# Fitting a helical minibinder to the loops of a BON domain

## The site

The target, a BON domain protein from an unclassified Ferrovum, offers a site made mostly of loops, where aromatic rings lie among charged side chains. A binder has to cover those rings without crowding them, while finding partners for the charges or leaving them in water. Nothing here has been tested at the bench: the structures and all changes in binding are computed.

Target sequence: MKTVNFFKRSLCLALLAALTACATQTPYTAEEETADQKIKDQILENYKHEKYTFLGHVDVTVYKGTAILGGLVFEPADKDVALRDARKVEGVKEISDQIQIESNAY

Starting binder, 65 residues: SEFIEFLARRVKELESKSPSELSEEELEALFEILKEEVEKNDSPIVRRLLQRAKQIIRRYIAAAQ

Structure prediction before any mutation:
């Protein structure tokens, strides 16, 4: 009789250990969120100060130091500027280029 | 609109000038206004004016090389 209860408890502990091993992803902390927001704001500020390049349709999302750049630009050279302005911001660890070129470069 | 037509005339005037007749201050001001118009009302007309202005600026920069 006691051996049945022991197996059930051992199985529960093994299941709990497996679940904790599978859940090794780190949570998103307030410090990380604050740092990411600062990076996003600086990228957008750099975009706004471009004298001869319109980057107002670029979407900027930052997550754990990865800058995900989406939206659109009007020509290939504009994408190069957007990437450079993001890359030079302190704290950017990686850039994901998802910017589309609206080459209705009409 | 009357304002967009004014901007179109200004772009056309600047396109007709040689690079030595252009000023950096004037080109910067025009491009800034056109960026604001694209942000407010992204239309094919305003977008094309922005692109034409950028070509004028490229010609100016190339000549100042």
């Amino acid at each position: 009789m006691k051996t049945v209860n022991f197996f059930k408890r051992s199985l529960c502990l093994a299941l709990l250990a497996a679940l904790t091993a599978c859940a090794t992803q780190t949570p998103y902390t307030a410090e990380e969120e604050t740092a990411d927001q600062k990076i996003k704001d600086q990228i957008l500020e750099n975009y706004k100060h471009e004298k001869y390049t319109f980057l107002g349709h670029v979407d900027v999302t930052v997550y754990k130091g990865t800058a995900i750049l989406g939206g659109l630009v009007f020509e290939p050279a504009d994408k190069d500027v957007a990437l450079r302005d993001a890359r030079k911001v302190e704290g950017v660890k990686e850039i994901s280029d998802q910017i589309q070129i609206e080459s209705n470069a009409y | 609109s009357e304002f967009i037509e004014f901007l179109a005339r200004r772009v056309k005037e600047l396109e007709s000038k040689s690079p030595s007749e252009l000023s950096e201050e004037e080109l910067e001001a025009l491009f800034e206004i056109l960026k604001e118009e694209v942000e407010k009302n992204d239309s094919p007309i305003v977008r094309r004016l922005l692109q034409r202005a950028k070509q004028i600026i490229r010609r100016y920069i190339a000549a100042a090389q």

The binder meets the site with helices 2 and 3. Its Phe31, Ile57 and Ile61 gather around target Tyr52, while its Val38 and Leu50 lie against target Phe54 and Phe74. Salt bridges link binder Glu28 to target Lys51, binder Arg47 to target Glu102, and binder Lys54 and Arg58 to the acidic patch of target Glu75 and Asp78. Each mutant is made from, and compared with, the working design, meaning the best so far.

## Helix 3 and the target's Phe74 side

Predicted binding after E24F/R47A/I57R is much weaker. The mutant has no reliable pose, so its contacts cannot be read. In the starting binder, Glu24 on helix 2 only grazes target Lys51 and Tyr52, Arg47 lies on target Phe74 and pairs with Glu102, and Ile57 rests on target Tyr52. Putting a charge in place of that isoleucine could be costly, but the three replacements cannot be judged separately.

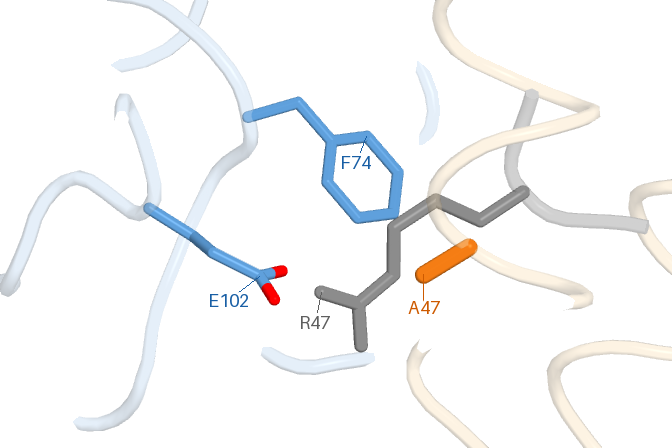
R47A beside target Phe74 and Glu102, with the old side chain in gray, the new one in orange and target residues in blue. Here and below, any dashes link polar atoms that lie close in one sampled model; the text goes by what most predictions agree on, which may be fewer bonds.

R47G seems, in the model, to leave affinity about intact. Glycine gives up the salt bridge to target Glu102 and hardly reaches Phe74, and binder Asp42 loses its hydrogen bond to target His57. Binder Gln51, however, now settles against Phe74, which may compensate. The arginine appears dispensable in this background, but with no clear gain it stays.

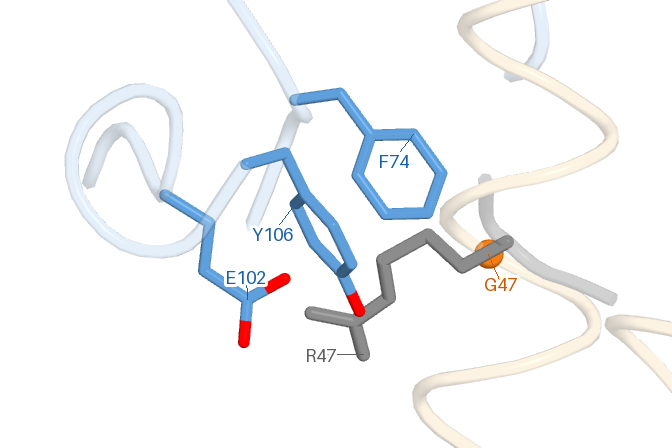
R47G with target Phe74, Glu102 and Tyr106.

The binder with P44Q is predicted to outbind the working design. Neither proline nor glutamine holds a steady target contact at this helix 3 position in this comparison, so contacts do not explain the gain. Freeing the backbone from the proline ring may let the start of the helix sit differently. Gln44 is carried forward.

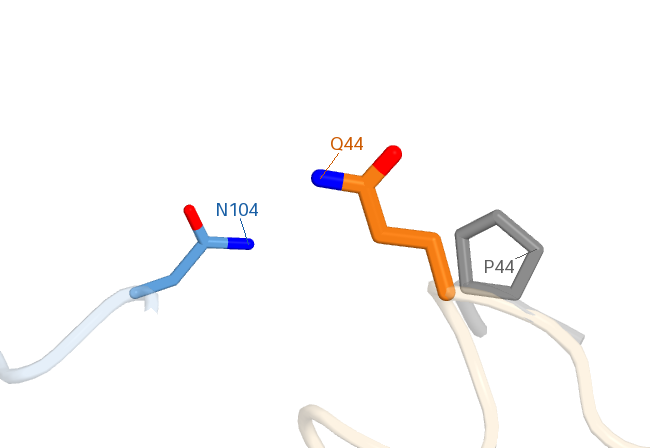
P44Q near target Asn104.

## Helix 2 and the flanking contacts

Carrying E39L, the binder is expected to be stronger than the working design. Glu39 on helix 2 lies against target Phe54; leucine keeps that contact and extends it to target Gly56. An aromatic ring and a glycine give a carboxylate little to pair with, so a nonpolar side chain plausibly covers them at lower cost. Leu39 joins the working design.

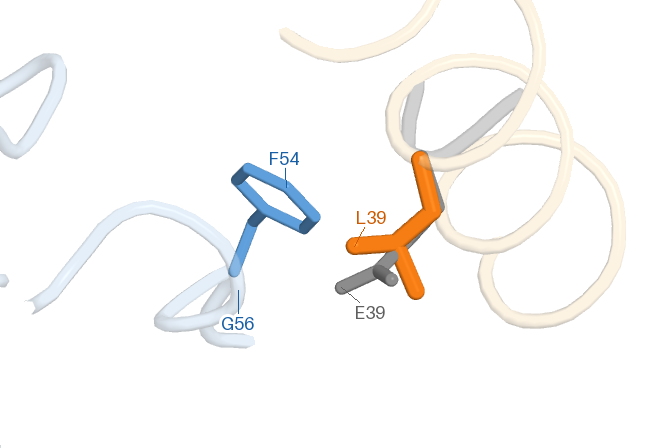
E39L with target Phe54 and Gly56.

Modelled binding after E28L/R48A/Q51E is far worse than that of the working design. Leu28 still lies on target Lys51 and Tyr52, but lacks the glutamate's salt bridge to the former and hydrogen bond to the latter. On helix 3, Arg48 and Gln51 both leave target Tyr106: Ala48 just brushes target Asn104, and Glu51 brings a negative charge close to target Glu75. Binder Lys54 also loses its hydrogen bond to the backbone of target Tyr52. New contacts, including a hydrogen bond from binder Glu24 to that tyrosine, do not make up the difference. Lost pairing, lost packing and repulsion could all contribute.

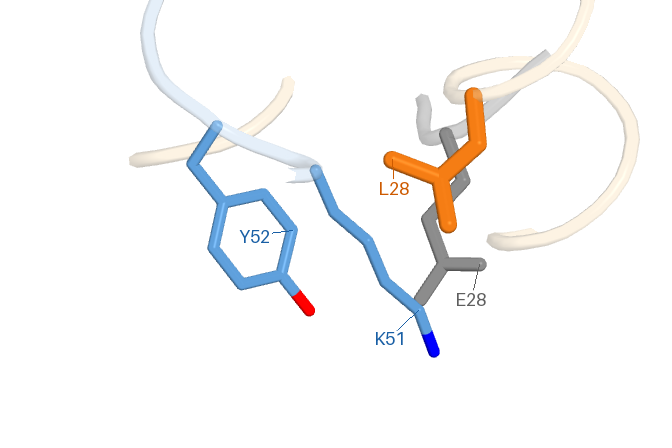
E28L with target Lys51 and Tyr52.

Binding after R47K is predicted to be much weaker. Lysine, like arginine, lies on target Phe74 and pairs with Glu102. Elsewhere, binder Val38 leaves Phe74 and binder Asp42 loses its hydrogen bond to target His57. Glycine at 47 loses that same bond without penalty, albeit in an earlier background, so the bond is not a sufficient explanation. Disturbed packing around Phe74 is possible, but the contacts do not account well for so large a drop.

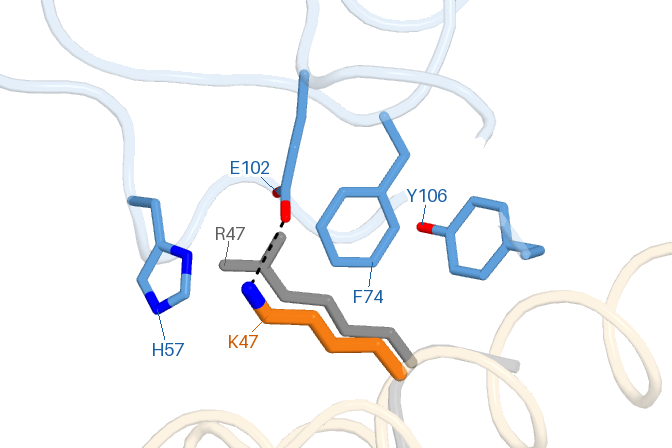
R47K with target His57, Phe74, Glu102 and Tyr106.

V38W seems to diminish predicted affinity sharply. Val38 on helix 2 sits against both target Phe54 and Phe74, and with tryptophan there the binder finds no dependable placement. The likeliest inference is that the indole is too bulky for the space by those rings.

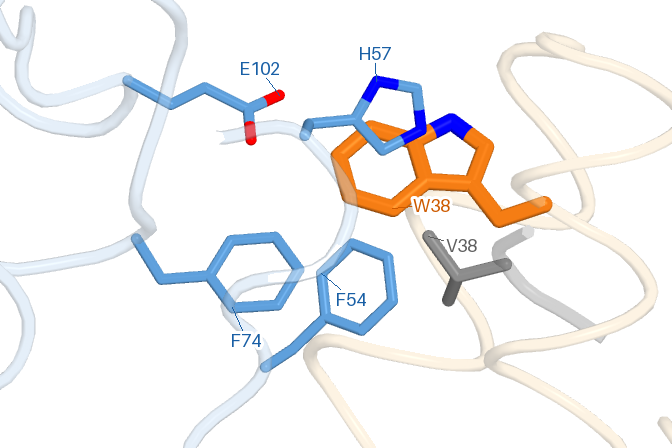
V38W with target Phe54, His57, Phe74 and Glu102.

The binder with E28H underperforms the working design in the prediction. Histidine stays against target Lys51 and Tyr52, but makes neither the salt bridge nor the hydrogen bond. Binder Glu24 takes over the pairing with Lys51, evidently without rescuing the mutant, and binder Gln44 loses a hydrogen bond that it has by now formed to the backbone of target Ala105. Together with the Leu28 mutant, this suggests that packing alone is not enough at position 28.

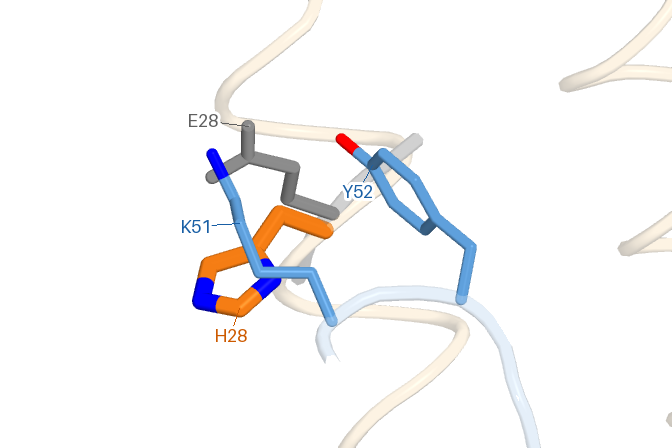
E28H with target Lys51 and Tyr52.

Carrying A8E, the binder is expected to bind much like the working design. Position 8 is on helix 1, where neither side chain keeps in touch with the target, so the added charge presumably has little to act on. Ala8 stays.

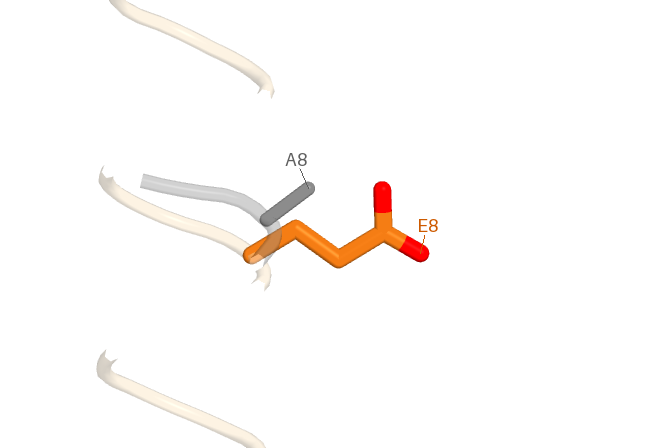
A8E, with no target residue close enough to be drawn.

## The aromatic patch and its borders

Predicted binding after V38L/I57V/I61F is better than that of the working design. Each new side chain keeps its predecessor's target partners: Leu38 lies on Phe54 and Phe74, and Val57 and Phe61, on helix 3, lie on Tyr52. Leucine adds modest bulk where tryptophan seems to add too much, and the smaller valine may make room for the new phenyl ring, though no replacement can be credited alone. The gain comes even as binder Glu28 loses its hydrogen bond to Tyr52 and binder Phe31 withdraws from target Lys51 and Thr53, hinting that the salt bridge is the more valuable part of Glu28's role. All three replacements are carried forward.

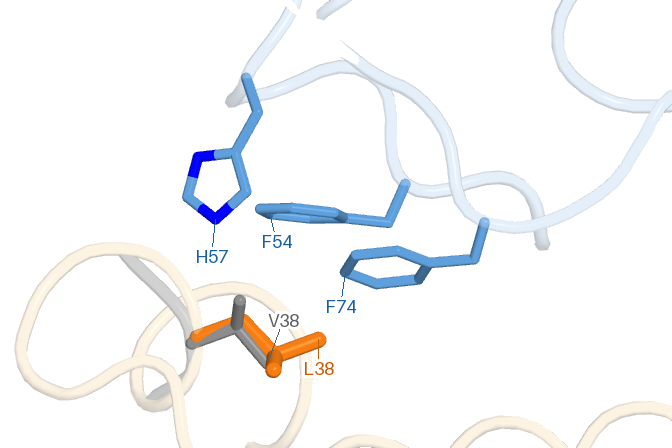
V38L with target Phe54, His57 and Phe74.

Computed binding after K35F/D42S/L50K is much weaker. Beforehand, Lys35 on helix 2 donates a hydrogen bond to the backbone of target Glu50 and lies along Phe54, Asp42 in the loop hydrogen-bonds to target His57, and Leu50 on helix 3 covers target Phe74. The mutant yields no trustworthy pose. Phenylalanine cannot supply the lysine's hydrogen bond, serine has less reach than aspartate, and Lys50 would bring a charge to a nonpolar contact, but their shares of the loss are unknown.

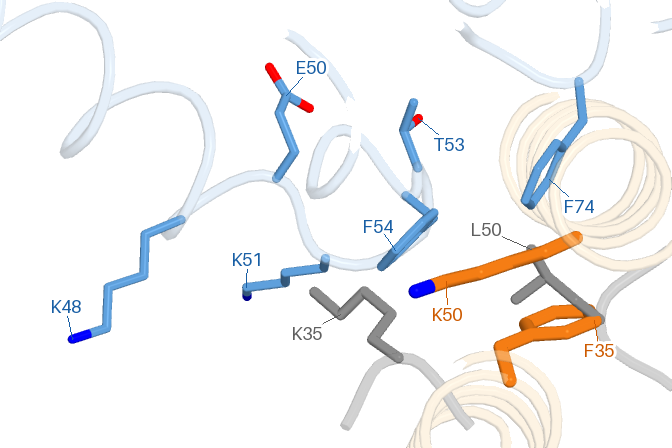
K35F and L50K laid onto the earlier design's pose, with target Lys48, Glu50, Lys51, Thr53, Phe54 and Phe74.

R48P appears to cut modelled affinity steeply. Proline still touches target Tyr106, as the arginine does, but binder Asp42 loses both its hydrogen bond and its packing with target His57, which instead bonds to the backbone of binder Leu38. Proline has no amide hydrogen for a helical hydrogen bond, so it may distort helix 3 and shift the preceding loop.

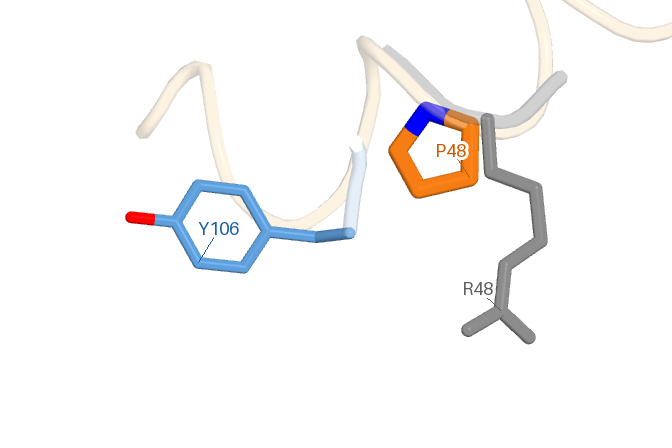
R48P with target Tyr106.

## Around the target's Tyr52

The binder with L27D is predicted to fall far short of the working design. Leu27 on helix 2 only skims target Tyr52, yet with aspartate there is no convincing pose. So light a contact hardly explains this. The leucine may help hold the binder's helices together, a task ill suited to a short, charged residue with low helix propensity.

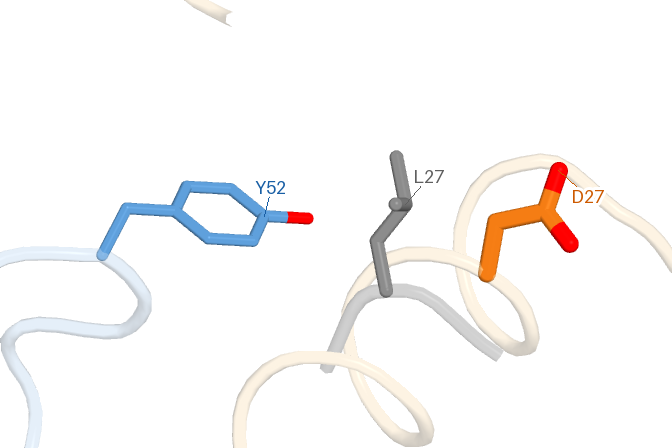
L27D laid onto the earlier design's pose, with target Tyr52.

Carrying F31V, the binder is likely, by the model, to be weaker than the working design. Valine on helix 2 still meets target Tyr52, as phenylalanine does. Binder Lys35 gains a hydrogen bond to the backbone of target Thr53, but binder Leu50 comes away from target Phe74. A small, β-branched side chain may fill this space too poorly to keep the binder seated as before.

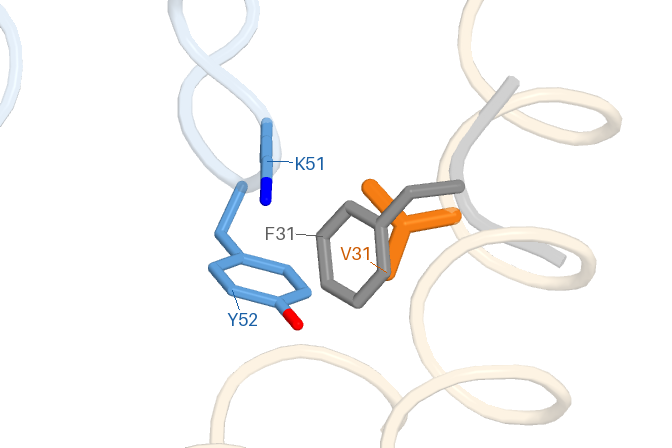
F31V with target Lys51 and Tyr52.

Binding after E24K/L27H/L39Y is computed to be far worse than that of the working design. Lys24 remains as marginal to target Tyr52 as the glutamate, His27 presses on that ring more than the leucine, and Tyr39 adds target Lys48 to its contacts with Phe54 and Gly56. Binder Glu28 and Phe31 regain their earlier contacts, while binder Arg48 leaves target Tyr106. These mostly added contacts do not explain the loss. A polar residue at 27 is one suspect, given the aspartate result, but it is not isolated here.

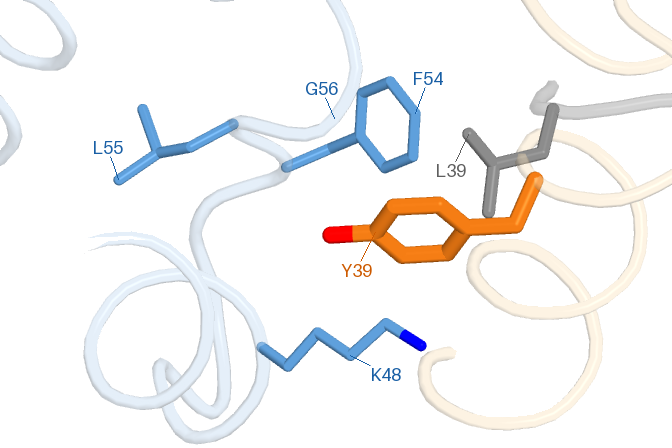
L39Y with target Lys48, Phe54, Leu55 and Gly56.

Predicted binding after F31L is about the same. Leucine takes over the phenylalanine's contact with target Tyr52, and binder Glu28 recovers its hydrogen bond to that tyrosine. Set beside valine, this suggests that position 31 needs enough nonpolar reach, but not necessarily a ring. Phe31 stays.

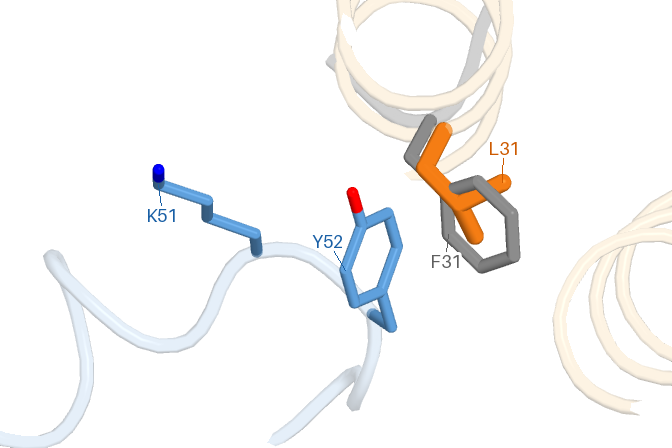
F31L with target Lys51 and Tyr52.

## The interface as a whole

The best design carries V38L/E39L/P44Q/I57V/I61F. It is predicted to bind far better than the starting binder, and its interface is modelled with confidence.

Final binder: SEFIEFLARRVKELESKSPSELSEEELEALFEILKEELLKNDSQIVRRLLQRAKQIVRRYFAAAQ

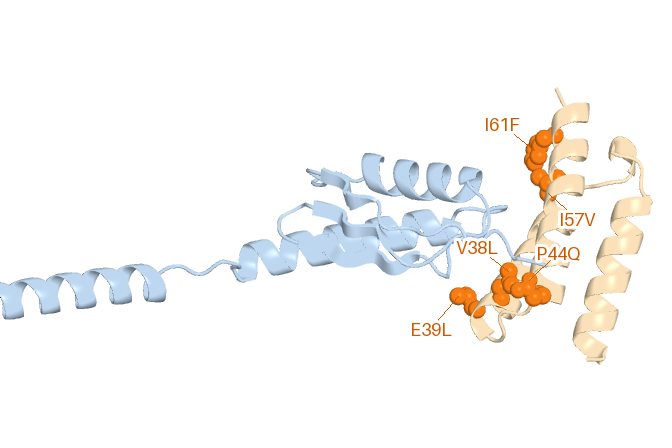
The final complex, with the target in pale blue, the binder in pale orange and the side chains that differ from the start as orange spheres.

The predictions favor nonpolar cover, of the proper size, for the target's aromatic rings. Binder Leu38, Leu39 and Leu50 cover the patch formed by target Phe54, Gly56 and Phe74. Phenylalanine or leucine at binder position 31 meets target Tyr52, along with Val57 and Phe61, a pair tested only together with Leu38.

Around this core, the predictions favor an acid at binder position 28 facing target Lys51, and glutamine over proline at 44, which finally hydrogen-bonds to the backbone of target Asn104. The best design also keeps Lys35 on the target's Glu50 backbone, Asp42 on His57, Arg47 on Phe74 and Glu102, and Arg48 and Gln51 on Tyr106. Binder Lys54 and Arg58 face the target's acidic patch, though neither is varied.

The binder replacements to avoid, on these predictions, are tryptophan at 38, valine at 31, aspartate at 27, histidine at 28, proline at 48 and lysine at 47, even though glycine is tolerated there in the starting binder. New charges beside the aromatic rings and an acid near target Glu75 also deserve caution, although that evidence comes only from combined replacements.